The target is an FMN-binding domain-containing protein from Pseudomonadota.

Target sequence: MPFPRALAFLALATIALSAHSAAQGTYQTPEDFLREVFAGDPPEPSKLWIDEKLKPDIRAILEHDLDVLRLRYWGKDGRTAWILEEIGKERPITTGIVVDGGTIERIKVLVFRESRGWEVRYPFFTDQFTGATLGTGQQLDRDIDGISGATLSVRALTKLARLALLLHAHSDFADGKQ

Starting minibinder sequence: DEELEELAKDLRKRLKYLPEFEKLAAKNAGKGPVSEEIARDLRKFQKSFAELLARYLRRKREVEEEQ

Every structure and binding outcome here is a computed prediction; nothing has been measured.

## Mutant 1: R14Y/E20K

Both mutations are in the binder's first helix. R14 forms a salt bridge with target E119 and hydrogen bonds with target S148, including its backbone, while E20 lies against target F124. Predicted binding strength for R14Y/E20K is higher than for the starting design, so this mutant becomes the incumbent, the design that further mutations build on.

Y14 gives up those polar bonds to rest against S148, and K20 still touches F124. The pose shifts, bringing binder F45 onto F124 too. Better aromatic packing may outweigh the lost salt bridge, but neither mutation can be credited alone.

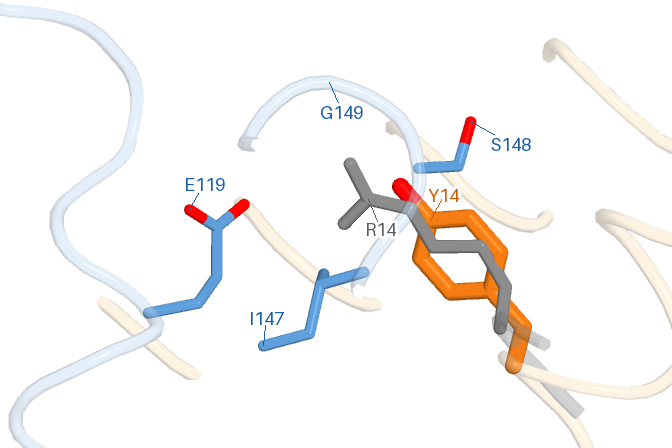
R14Y, with the old side chain in gray, the new one in orange, and target E119, I147, S148 and G149 in blue. In every panel, a dashed line is a polar contact in that particular model; the description keeps to bonds found in a majority of the models.

## Mutant 2: K16R/F21Y

In helix 1, K16 pairs with target D145, and F21 sits among the target's aromatic W118, Y122 and F124. The K16R/F21Y mutant's predicted affinity sinks far below the incumbent's.

No reliable binding pose emerges. Since arginine keeps the charge at 16, the likelier culprit is tyrosine's hydroxyl, which could be costly to bury among those rings, though the two mutations are not separated.

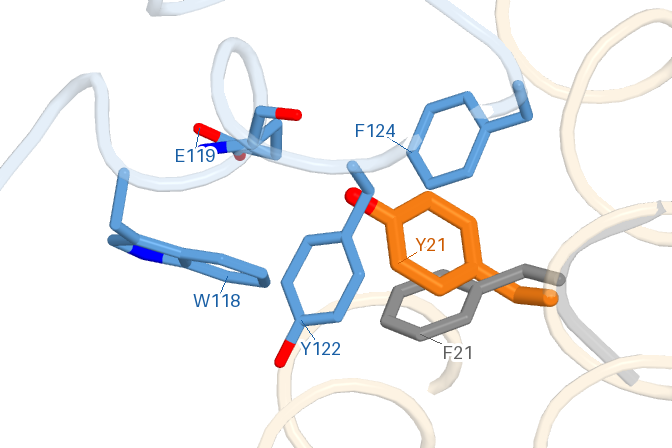
F21Y overlaid on the incumbent's pose, beside target W118, E119, Y122 and F124.

## Mutant 3: Y17E

Y17, in helix 1, lays its ring against target F124 and I147 and hydrogen bonds to target Q128 and the D145 backbone. Y17E leads to a large loss of predicted affinity.

The binder can no longer be placed with confidence. Glutamate probably fails twice over, removing a hydrophobic surface and putting negative charge near D145.

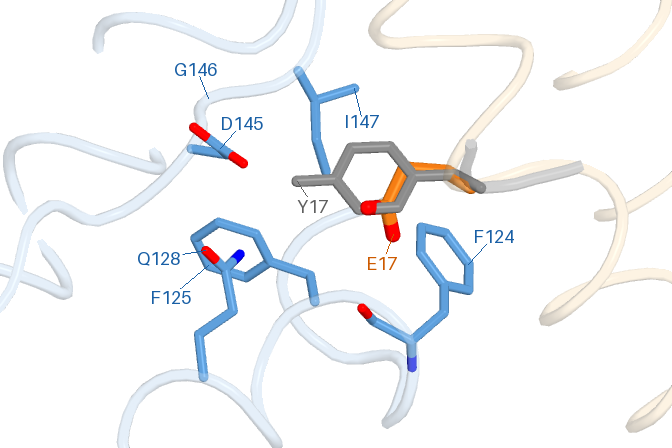
Y17E overlaid on the incumbent's pose, near target F124, Q128, D145 and I147.

## Mutant 4: F21I/E37M

F21 contacts target W118, Y122 and F124, while E37, in the binder's second helix, forms a salt bridge with target R121. If the binder acquires F21I/E37M, the complex is expected to be much less stable.

There is no trustworthy pose to inspect. The shorter, branched isoleucine may fill the aromatic site poorly, and methionine cannot make a salt bridge; either or both could be responsible.

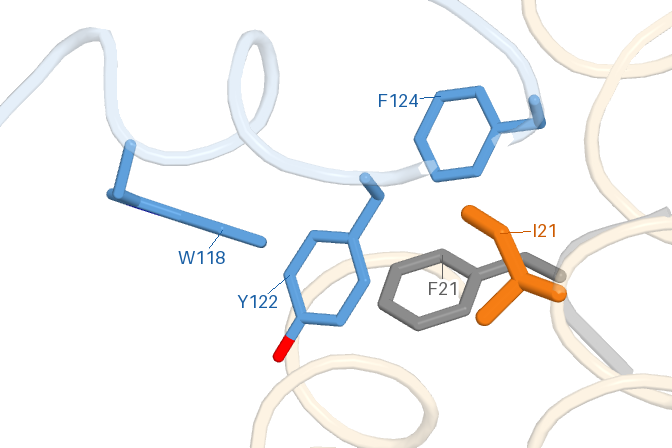
F21I superimposed on the incumbent's pose, with target W118, Y122 and F124.

## Mutant 5: Y14S/L24R

Along helix 1, Y14 rests on target S148 and L24 on target Y122. Modelled binding strength for Y14S/L24R is far lower than for the incumbent.

The placement of the binder becomes uncertain. Serine removes most of the side chain at 14, and arginine brings charge to a hydrophobic contact at 24, so packing may suffer at both sites.

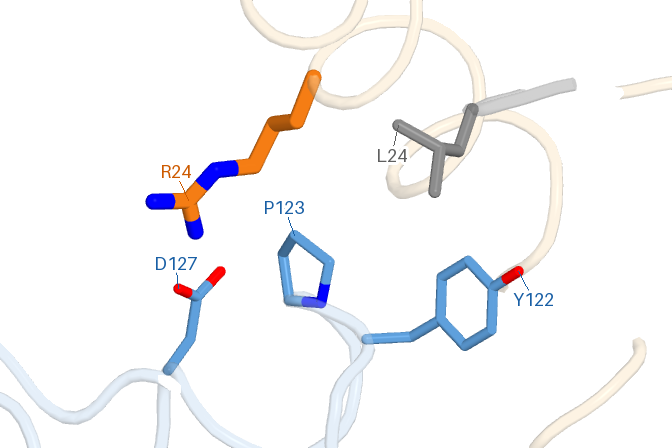
L24R overlaid on the incumbent's pose, near target Y122, P123 and D127.

## Mutant 6: Y17K

Lysine replaces the tyrosine that covers target F124 and I147 and bonds to target Q128 and the D145 backbone. The Y17K mutant's predicted affinity stays about level with the incumbent's, and Y17 is kept.

K17 still touches F124 and I147, and it forms a salt bridge with D145 and a hydrogen bond to the backbone of target G146. Its hydrocarbon stem apparently stands in for part of the ring, while its positive tip suits a neighborhood that would repel glutamate.

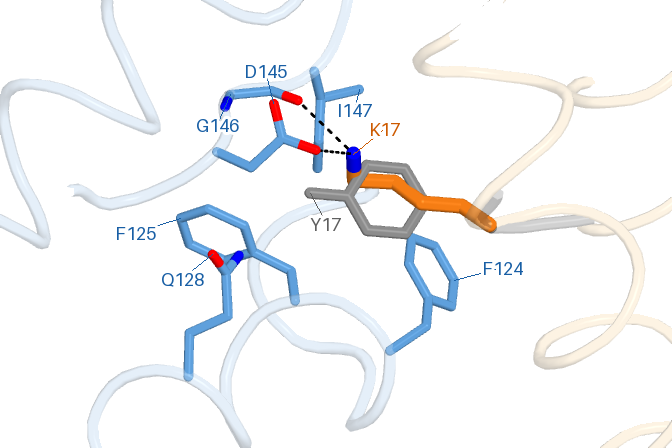
Y17K with target F124, D145, G146 and I147.

## Mutant 7: D41I

D41, in helix 2, lies against target W118 and Y122 and hydrogen bonds to Y122. For D41I, the prediction is a steep loss of affinity.

No dependable complex is obtained. A hydrophobic residue might look attractive between aromatics, but isoleucine's side chain cannot accept a hydrogen bond, and its branching may crowd the rings.

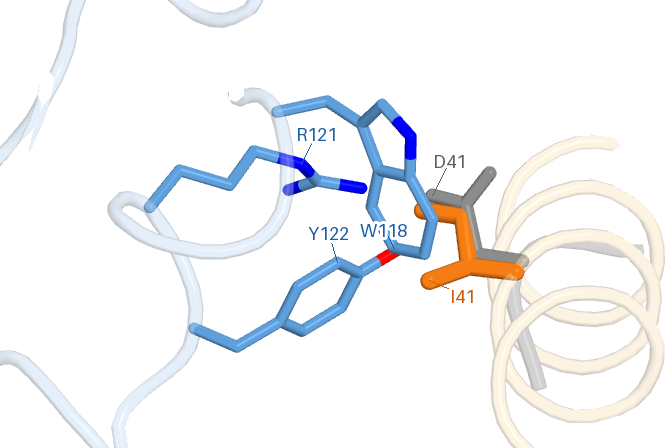
D41I superimposed on the incumbent's pose, with target W118, R121 and Y122.

## Mutant 8: F45V

From helix 2, F45 reaches target W118, E119 and F124. With F45V in the binder, the complex is predicted to be far less stable.

The pose is too uncertain to assign new contacts. Valine is probably too short to span the surface that the ring covers, and it is also less favorable in a helix. Hydrophobicity alone does not seem sufficient here.

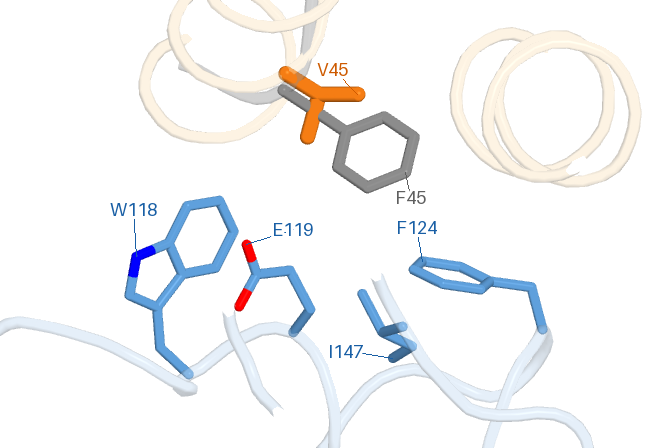
F45V with target W118, E119, F124 and I147.

## Mutant 9: D41Y

This time an aromatic side chain replaces the aspartate that touches target W118 and bonds to target Y122. Computed binding strength for D41Y is much lower than for the incumbent.

The binder finds no convincing pose. Tyrosine can hydrogen bond, but its hydroxyl sits much farther from the backbone. Together with D41I, this suggests that the site prefers a compact polar side chain.

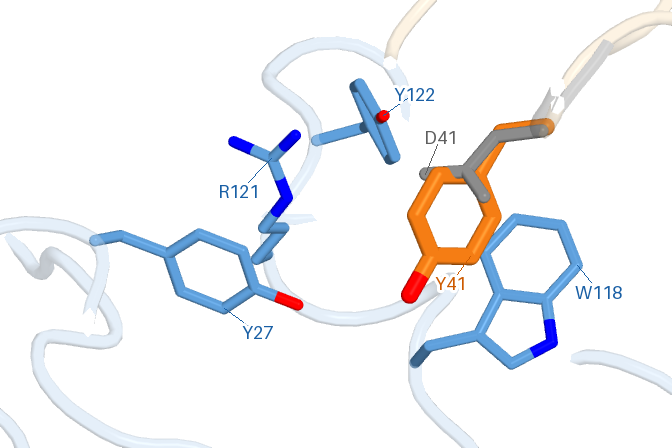
D41Y overlaid on the incumbent's pose, with target Y27, W118, R121 and Y122.

## Mutant 10: Y14L/K44W

Y14 contacts target S148, and K44, in helix 2, lies along target W118. The Y14L/K44W mutant's expected affinity falls far below the incumbent's.

Without a credible pose, the cause stays open. Leucine may be a poor substitute for the flat ring at 14, or a rigid tryptophan may not fit where the flexible lysine does.

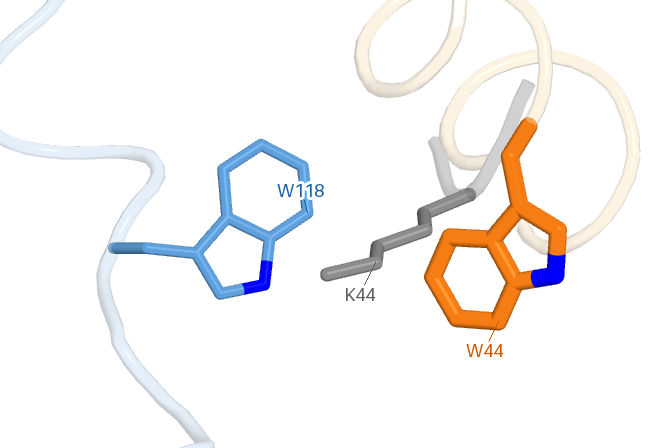
K44W superimposed on the incumbent's pose, beside target W118.

## Mutant 11: Y14S

Here the tyrosine resting on target S148 becomes serine with no accompanying mutation. Y14S gives a large drop in predicted affinity.

Again the binding pose is unresolved, possibly because serine is too short to reach the target's loop. This mutation is enough to account for the result of Y14S/L24R, so that pair says little about L24R itself.

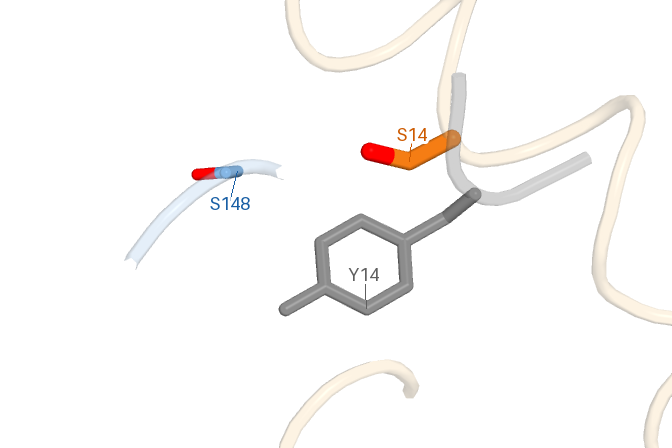
Y14S overlaid on the incumbent's pose, beside target S148.

## Mutant 12: Y17F

This mutation removes only the hydroxyl from Y17, which bonds to target Q128 and the D145 backbone while its ring touches target F124 and I147. Once the binder acquires Y17F, the complex is expected to be more stable, and this mutant becomes the incumbent.

F17 nestles against F124, Q128, D145 and I147, and binder K13 gains a contact with D145. The hydroxyl's bonds may not have repaid the cost of taking it out of water, whereas phenylalanine offers the same ring without that cost.

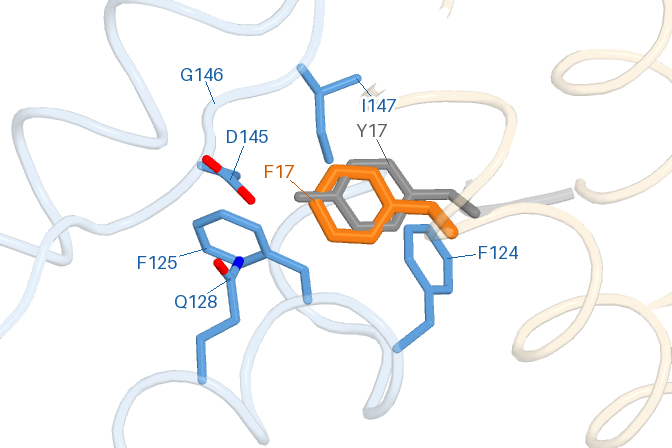
Y17F with target F124, Q128, D145 and I147.

## Mutant 13: D10E/K27E

In helix 1, D10 touches target S148, while K27 has no lasting contact with the target. Predicted binding strength for D10E/K27E is about level with the incumbent's, so neither mutation is carried forward.

E10 only grazes S148, and E27 stays out of the interface. Both positions appear peripheral, which would explain why even a charge reversal makes little difference.

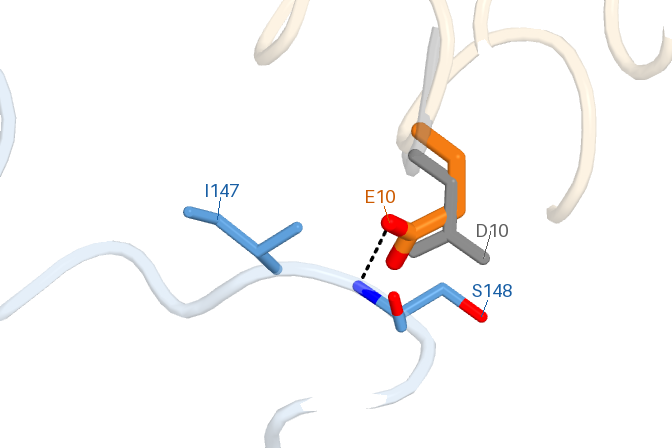
D10E with target I147 and S148.

## Mutant 14: L24R/D41L

L24 and D41 meet target Y122 from different helices, with D41 supplying a hydrogen bond and also touching target W118. The L24R/D41L mutant's modelled affinity drops far below the incumbent's.

No well-defined pose results. Losing D41 is a plausible cause, given the isoleucine and tyrosine substitutions, and the effect of L24R is again obscured by its partner.

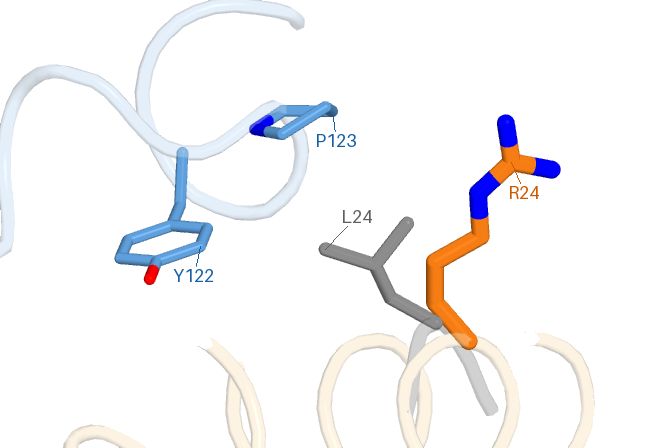
L24R superimposed on the incumbent's pose, with target Y122 and P123.

## Mutant 15: L11A

L11 is in helix 1 and makes no consistent contact with the target. L11A comes out near parity in predicted affinity, and the incumbent stays.

A11 does not engage the target either. Alanine favors helices, so it presumably preserves the scaffold at a position where bulk adds little.

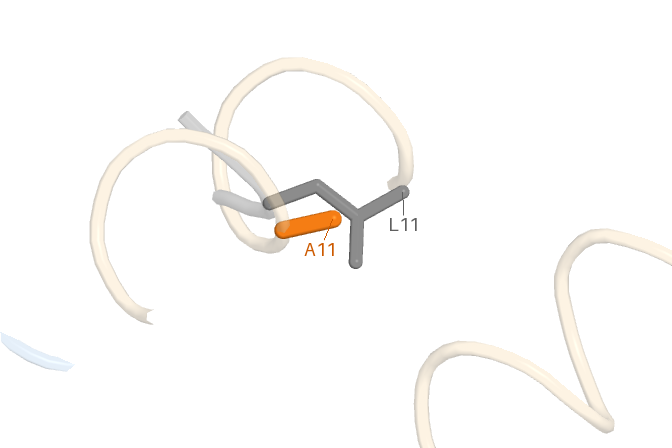
L11A on the binder, with no target residue close enough to draw.

## Mutant 16: S35G

S35, in helix 2, also sits outside the interface. Assuming the binder takes on S35G, the complex is predicted to be more stable, making this the new incumbent.

G35 has no steady target contact, but nearby binder I38 now touches target Y122. A small adjustment of the helix could be involved. Glycine usually destabilizes helices, however, and the contacts at 35 do not explain the gain.

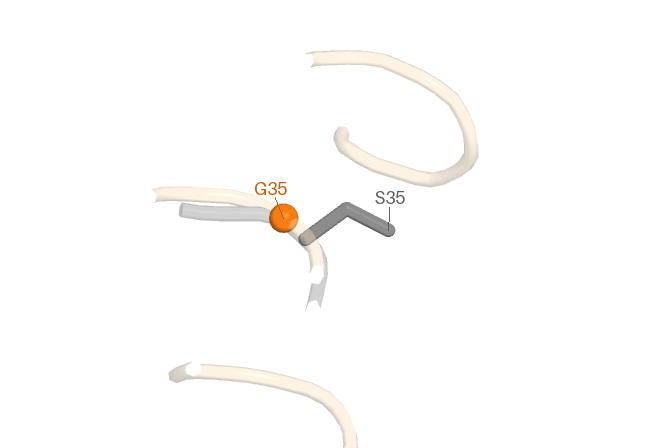
S35G on the binder, with no target residue near enough to show.

## Mutant 17: F17I/E37M

F17 lies against target F124, Q128, D145 and I147, and E37 pairs with target R121. Computed binding strength for F17I/E37M is far lower than for the incumbent.

I17 retains only F124 and I147, and M37 touches R121 without a salt bridge. Binder Y14 gains packing against target S148, but binder L24 loses target P123 and binder F45 loses F124. The interface seems to loosen beyond the mutated sites, though the blame cannot be divided between the mutations.

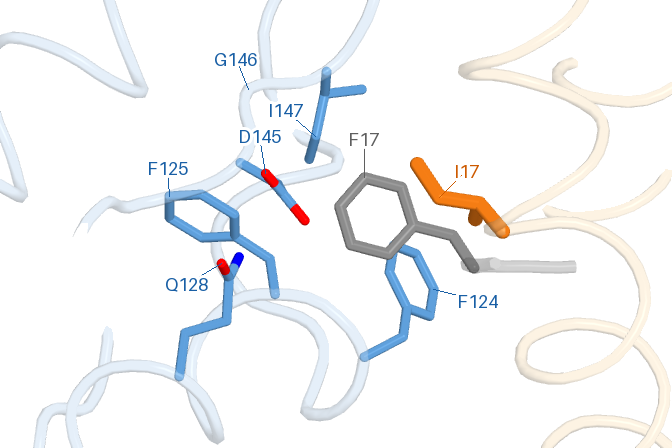
F17I with target F124, Q128, D145 and I147.

## What this target wants from a binder

The best design overall is mutant 16, which carries R14Y/Y17F/E20K/S35G. It has a confidently modelled interface and is predicted to bind far more strongly than the start.

Final sequence: DEELEELAKDLRKYLKFLPKFEKLAAKNAGKGPVGEEIARDLRKFQKSFAELLARYLRRKREVEEEQ

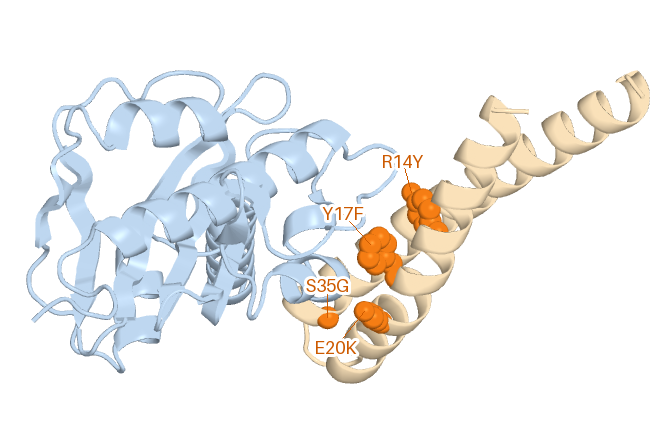
The final complex, with the target in pale blue, the binder in pale orange, and side chains that differ from the start as orange spheres.

The predictions favor aromatic and hydrophobic cover for the target's W118, Y122, F124 and I147. Binder F17, F21 and F45 converge on F124, with K20, L24, I38 and K44 packing around them. At 17, phenylalanine does best, while lysine roughly matches tyrosine. At 14 the favored residue is tyrosine, which in the final model hydrogen bonds to the backbone of target S148.

Among the polar contacts, the best supported is binder D41, a short side chain bonded to target Y122. The final design also pairs binder K16 with target D145 and binder E37 with target R121, although neither salt bridge is tested alone. Binder positions 10, 11 and 27 tolerate the changes tried, and glycine at 35 seems to help indirectly.

The predictions argue against negative charge at 17, shrinking 14 to serine or 45 to valine, and hydrophobic or bulky replacements at 41. Keeping F21, L24 and K44 is prudent but less firmly supported, because each is changed only alongside another mutation.